# Side-chain substitutions in a minibinder against a DUF6848 protein

The binder covers a largely helical surface of a DUF6848 domain-containing protein from Eubacteriales. Tyrosines and aliphatic side chains lie there alongside a serine-rich turn, a few charged groups and an adjoining loop. The 72-residue binder meets this surface with two helices and the loop between them.

Target sequence: MEQNKKAATKLEELREAYKSTGKKVYEVTITIEEDDESKKELGFIFRKPNTASYDRYMKMASASSTKAIRTFIQDNIVPEQEEELRDVVEEYPASAISIGEKLLYMLGLSKATSVKKL

Starting binder: QSEIEIMKRQINETRQVLAAEQATVLRQLMAREGEDNEVVQRLKERASQLRHALVALDYAEEFLDAEEAAQQ

Here is the predicted structure of the unmutated complex.
């Protein structure tokens, strides 16, 4: 409880900081079902992937899609959340696929349910 | 042993075909940035199908790696 409250406050501060700068960033939200009933909602703020990032993903995917996805999201996470993303992916490997799918398809995104332009 | 190597080669060949198609779909999505239409929707659906298939190939290879290790 206290840790969830702290994380939510930190994310709110980060969201406001990026809004105030006008930088083009996108928030991806995922829901992790931990145990029987508890759900954990996590938000990650990403830069818009550039052509080089997509090229790297496409090159890596011919050898490993999961490694390509993990690298892609780590390439584009805002610096303040690099460690948090790494930790979440290590604990919940499937989260990388969920986050990566949403981030990969930001091209041409209108308002997607789990991806929000800030 | 030889069968595992054949299956791994087939997985790799399939992965390369699907990854090349995924790259094509992603490039089309990049060229259509900002569009919100039926063509973009279908491209996103195709990209999702390709991603699922590529992940499944990763799992199949992991299974074959485990089989190969068990034979040694």
């Amino acid at each position: 409880m206290e840790q969830n409250k702290k994380a939510a406050t930190k994310l709110e501060e980060l969201r406001e900081a990026y809004k105030s700068t006008g930088k083009k960033v996108y928030e991806v939200t995922i829901t992790i079902e931990e145990d029987d009933e508890s759900k954990k909602e996590l938000g990650f703020i990403f830069r818009k992937p550039n052509t080089a990032s997509y090229d790297r993903y496409m090159k890596m995917a011919s050898a490993s899609s999961t490694k390509a996805i993990r690298t892609f999201i780590q390439d584009n996470i805002v610096p303040e959340q690099e460690e948090e993303l790494r930790d979440v992916v290590e604990e919940y490997p499937a989260s990388a696929i969920s986050i990566g799918e949403k981030l990969l398809y930001m091209l041409g995104l209108s308002k997607a349910t789990s991806v929000k332009k800030l | 042993q030889s069968e595992i190597e054949i299956m791994k080669r087939q997985i790799n060949e399939t992965r390369q075909v699907l990854a090349a198609e995924q790259a094509t779909v992603l490039r089309q999505l990049m060229a259509r940035e900002g569009e919100d239409n039926e063509v973009v929707q279908r491209l996103k659906e195709r990209a999702s199908q390709l991603r699922h298939a590529l992940v499944a190939l990763d799992y199949a290879e992991e299974f074959l790696d485990a089989e190969e290790a068990a034979q040694q």

All structures and binding outcomes are computed, and none has been tested experimentally. Each step modifies the parent, the best design up to that point. Substituted residues always belong to the binder.

## The connecting loop and its flanking helices

Step 1 puts serine in place of Arg32, at the end of the first helix, and glutamine in place of Glu33, in the loop. Binding is expected to stay level with the parent, which is retained. Either residue at position 32 only grazes target Gly108. Gln33 gives up the salt bridge to target Lys48, and binder Leu26 loses contact with target Tyr105, at no evident net cost.

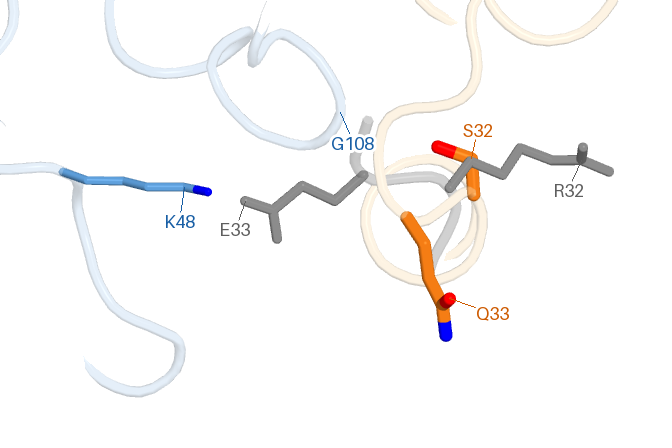
Serine in place of Arg32 and glutamine in place of Glu33 near target Lys48 and Gly108, with old side chains gray, new ones orange and target residues blue. Only one of the repeated predictions is pictured each time, with dashes for its possible hydrogen bonds; the text counts only contacts that most of the models share.

Step 2 puts histidine in place of Leu54, on the second helix. Of parent and variant, the better predicted binder is the parent. Leu54 only brushes target Ala61 and Ser65, so its contacts do not explain why the variant cannot be placed reliably. A polar ring may suit the binder's own packing less well.

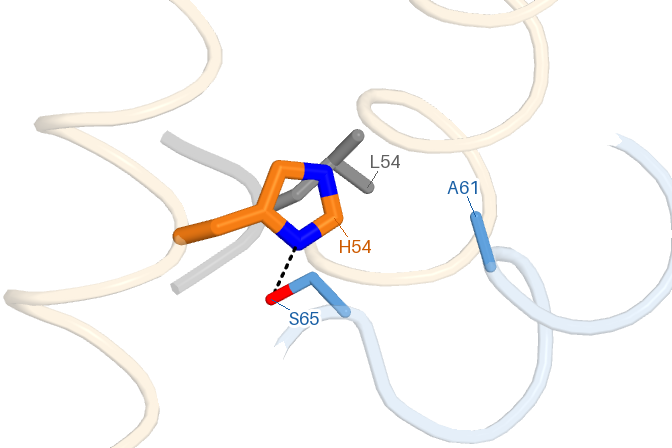
Histidine in place of Leu54, with target Ala61 and Ser65.

In step 3, glutamate in place of both Met30 and Lys44 compromises predicted affinity. Met30, on the first helix, rests against target Thr51, Tyr54 and Leu107, while Lys44, on the second, skims target Tyr105, Gly108 and Leu109. The variant's position is uncertain. A charge in methionine's largely nonpolar site is a plausible cause, but the substitutions are not separated.

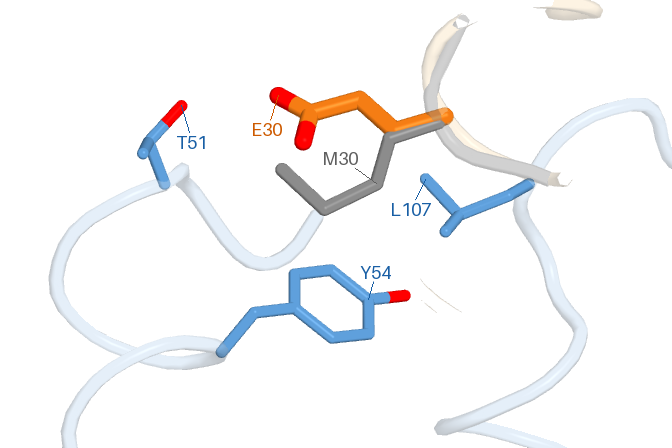
Glutamate in place of Met30, overlaid on the parent's pose, with target Thr51, Tyr54 and Leu107.

## The target's tyrosines and serine-rich turn

Step 4 puts valine in place of Leu26 and arginine in place of Asp58. Binding is expected to decrease, and no dependable complex emerges. Leu26 sits against target Tyr57, Met58 and Tyr105, which the shorter valine may not reach. Binder Asp58, on the second helix, hydrogen-bonds to the backbone of target Ser65 and Thr66, a role ill suited to a long cation. Either change could be responsible.

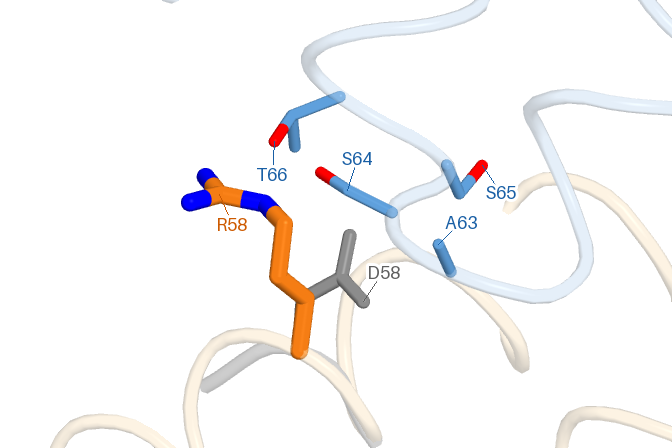
Arginine in place of Asp58, overlaid on the parent's pose, with target Ala63 to Thr66.

Step 5 sets isoleucine in place of Gln22, on the first helix, and the parent is predicted to be the better binder. Gln22 lies against target Tyr57 and hydrogen-bonds to it. Isoleucine cannot supply that bond, which may explain the variant's ill-defined placement.

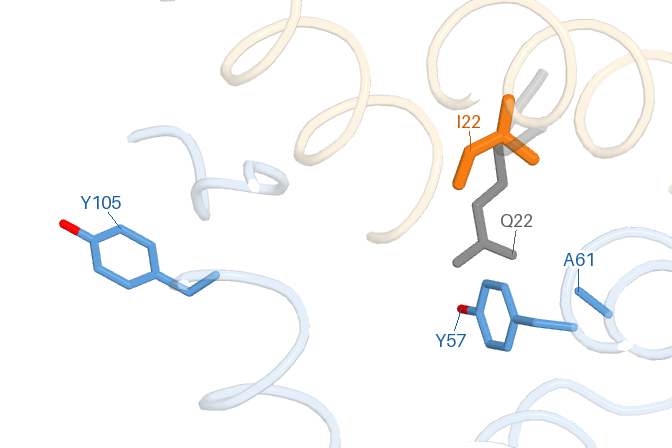
Isoleucine in place of Gln22, with target Tyr57, Ala61 and Tyr105.

In step 6, methionine in place of both Arg15 and Ala47 lowers computed affinity. Arg15, on the first helix, covers target Ser62 and Ala63. Ala47, on the second, approaches target Tyr105 closely enough for a backbone hydrogen bond. The variant does not dock convincingly, perhaps through crowding at position 47, although the loss of arginine may also matter.

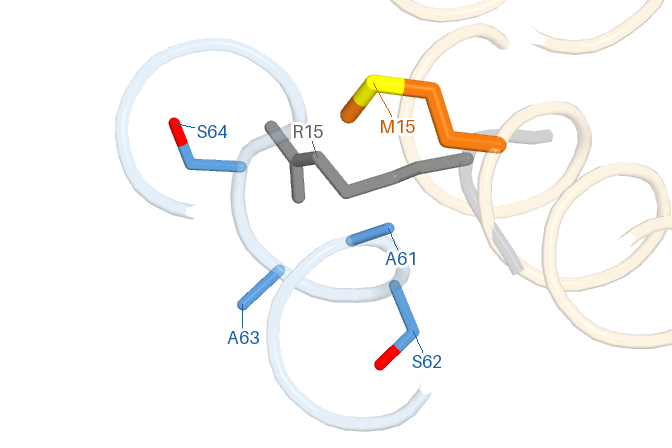
Methionine in place of Arg15, with target Ala61 to Ser64.

## The target's Lys48 and Glu101

Step 7 puts lysine in place of Glu33. Binding is expected to decrease, and the binder's position becomes uncertain. Neutral glutamine was tolerated here in step 1, so repulsion from target Lys48 is a likelier cause than loss of the salt bridge alone.

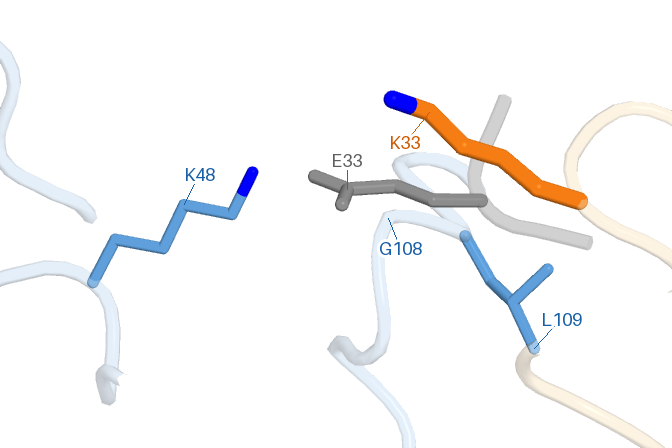
Lysine in place of Glu33, with target Lys48, Gly108 and Leu109.

Step 8 puts lysine in place of Arg51, on the second helix. Neither design is predicted to bind better, and the parent stays. Lysine keeps the salt bridge to target Glu101 and the contact with target Ile69, and also reaches target Ile97. Both side chains offer a hydrocarbon stem with a positive tip.

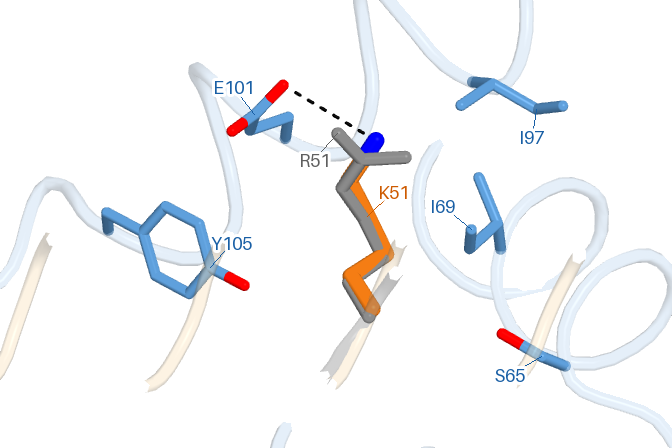
Lysine in place of Arg51, with target Ile69, Ile97 and Glu101.

## Around the serine-rich turn

In step 9, leucine in place of Asp36 and asparagine in place of Asp58 reduce predicted affinity, leaving no trustworthy placement. Asp36, in the loop, has no persistent partner on the target. Asparagine at position 58 removes the charge facing the target backbone, making it the likelier, though unproven, cause.

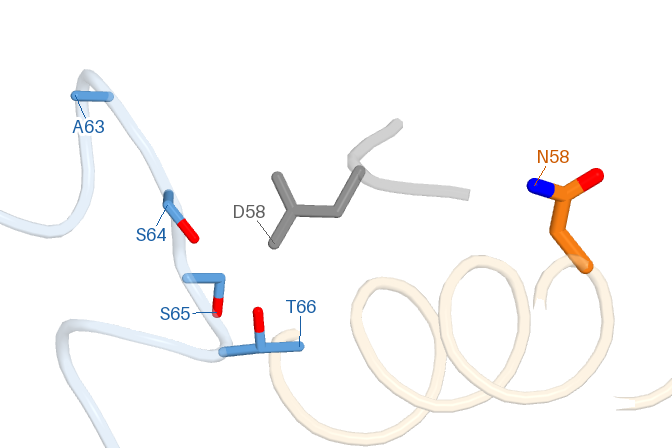
Asparagine in place of Asp58, overlaid on the parent's pose, with target Ala63 to Thr66.

Step 10 puts histidine in place of Arg15 and methionine in place of Gln22. Binding is expected to decrease, with the complex poorly defined. Histidine has less reach toward target Ser62 and Ala63, and methionine lacks the amide that bonds to target Tyr57. Their effects cannot be told apart.

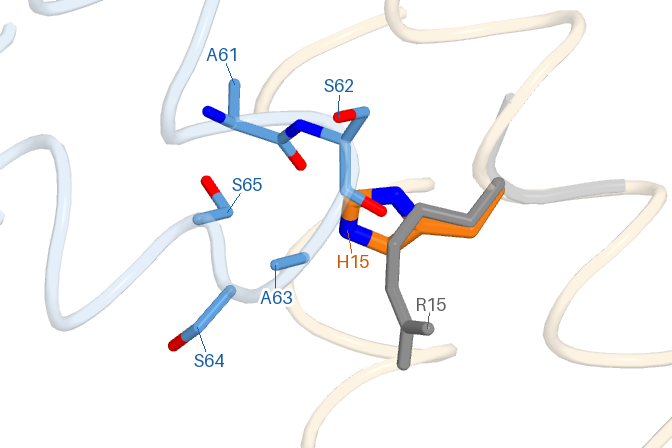
Histidine in place of Arg15, overlaid on the parent's pose, with target Ala61 to Ser65.

Step 11 sets threonine in place of Asn12, on the first helix, and neither design is the better predicted binder. Neither residue makes lasting contact with the target, consistent with a peripheral site. The parent is kept.

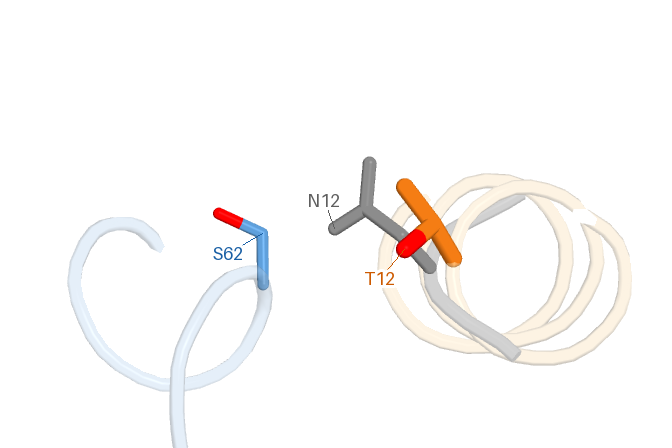
Threonine in place of Asn12, with target Ser62.

## The ends of the interface

In step 12, glutamate in place of Arg32 greatly improves predicted affinity, and the variant becomes the parent. Arg32 grazed target Gly108, whereas Glu32 has no stable target contact, so direct contacts do not explain the gain. The binder shifts: its Lys44 now lies against target Gly108 and Ser110, and its Arg51 hydrogen-bonds to Ser110. Binder Gln22 loosens from target Tyr57, and Leu26 leaves target Tyr105. Serine brought no gain in step 1, albeit with a second substitution, so the negative charge may matter.

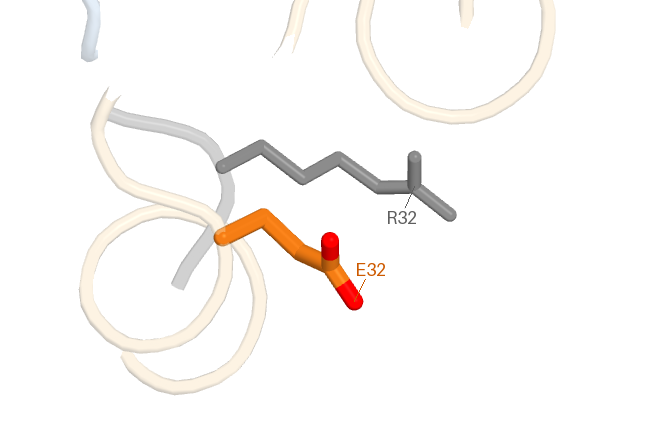
Glutamate in place of Arg32, with no target residue close enough to be drawn.

Step 13 puts asparagine in place of Asp58, this time alone. Binding is expected to decrease. In this parent, Asp58 hydrogen-bonds to target Ser64 and Thr66 and to the backbone of Ser65 and Thr66. Asparagine keeps the bonds to Ser64 and Ser65 but loses Thr66 entirely. The turn appears to prefer a carboxylate, whose oxygens both accept hydrogen bonds.

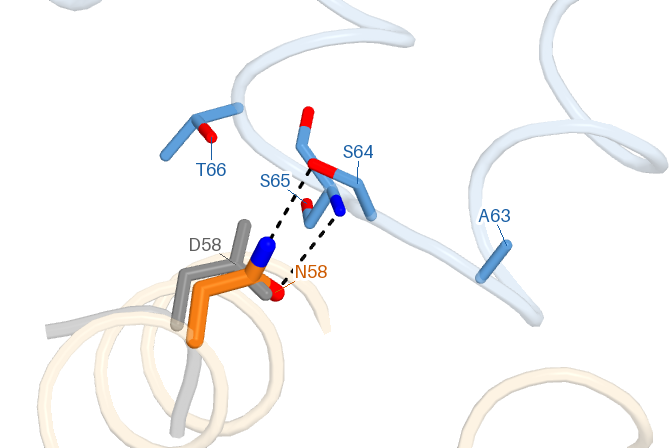
Asparagine in place of Asp58, with target Ala63 to Thr66.

Step 14 puts aspartate in place of Lys44 and histidine in place of Asp58. The parent is predicted to be the better binder by far, and the variant has no settled position. Lys44 lies along target Gly108, Ser110 and Lys111, with a main-chain hydrogen bond to the last. Aspartate shortens that side chain and reverses its charge, while histidine removes the carboxylate at the turn. Both may contribute.

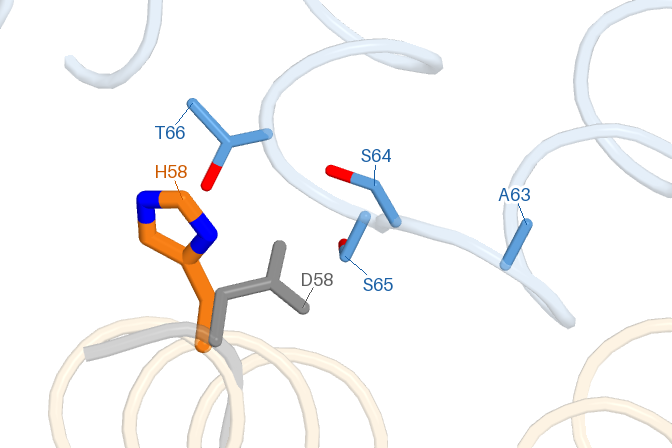
Histidine in place of Asp58, overlaid on the parent's pose, with target Ala63 to Thr66.

In step 15, tyrosine in place of Gln16 and valine in place of Gln22, both on the first helix, severely compromise computed affinity. Gln16 hydrogen-bonds to the backbone of target Ser62, while Gln22 now only skirts target Tyr57 and Ala61. The variant cannot be placed reliably. Tyrosine may be too bulky, but valine is not excluded as a cause.

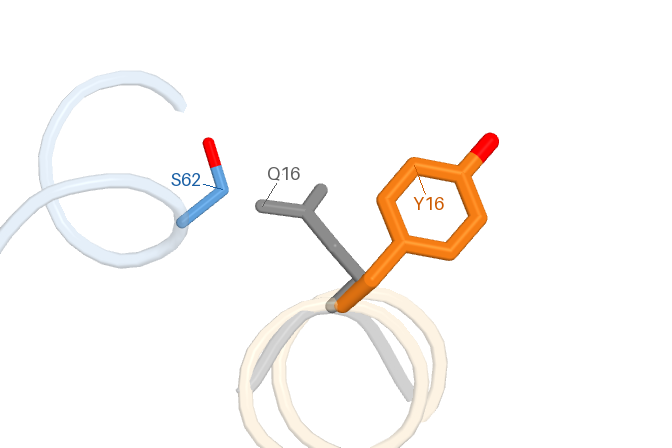
Tyrosine in place of Gln16, overlaid on the parent's pose, with target Ser62.

## The second helix and the loop before it

Step 16 puts glycine in place of Ala47 and phenylalanine in place of Arg51. Binding is expected to increase, and both substitutions are carried forward. In the parent, Ala47 only brushes target Leu109, whereas Gly47 regains the backbone hydrogen bond to target Tyr105. Phe51 forgoes arginine's bond to target Ser110 and lies against target Ile69, Ile97 and Glu101.

The binder shifts again, restoring the bond from Gln22 to target Tyr57 and adding one from Arg15 to the backbone of target Ala63, while some contacts with target Ser65, Leu109 and Ser110 lapse. Glycine may allow a closer approach and the ring may better cover the isoleucines, but neither is tested alone.

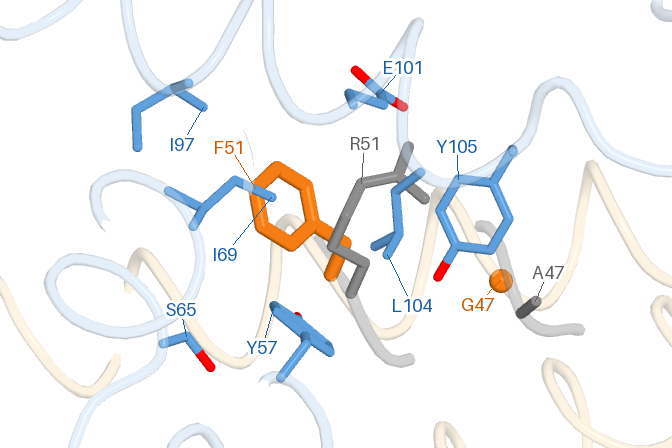
Glycine in place of Ala47 and phenylalanine in place of Arg51, with target Ile69, Ile97, Glu101 and Tyr105.

Step 17 sets isoleucine in place of Asp36. Neither design is predicted to bind better, so the parent remains. Asp36 grazes target Gly108, whereas isoleucine settles against target Leu109. Binder Lys44 gains contact with target Tyr105, but Glu33 loses its salt bridge to target Lys48, and these changes may offset one another.

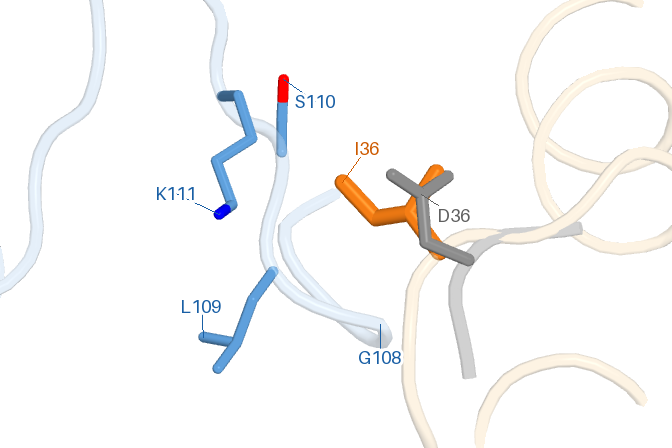
Isoleucine in place of Asp36, with target Gly108 to Lys111.

## What the target surface favors

The best design comes from step 16 and carries Glu32, Gly47 and Phe51. It is predicted to bind far better than the starting binder, with a confidently modelled interface.

Final binder: QSEIEIMKRQINETRQVLAAEQATVLRQLMAEEGEDNEVVQRLKERGSQLFHALVALDYAEEFLDAEEAAQQ

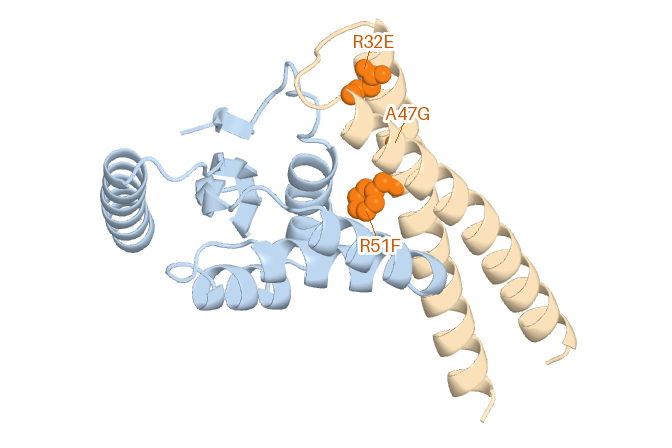
The final complex, with the target pale blue, the binder pale orange and side chains that differ from the start as orange spheres.

The predictions favor aspartate at binder position 58, facing target Ser64 to Thr66, and glutamine at 22, beside target Tyr57. Nonpolar Leu26 and Met30 cover the patch around target Tyr54, Met58, Tyr105 and Leu107. Arg15 and Gln16 bond to the backbone of target Ala63 and Ser62, and Lys44 to that of Leu107. The evidence for these five positions comes only from paired substitutions.

The models also favor glutamate at 32, despite its lack of direct contact, and glycine at 47 together with phenylalanine at 51, against target Tyr105, Ile69 and Ile97. Positions 12 and 36 tolerate the single substitutions tried, and the salt bridge to target Lys48 appears dispensable. The predictions argue against a positive charge at 33, histidine at 54, a nonpolar residue at 22 and even the conservative exchange of Asp58 for asparagine.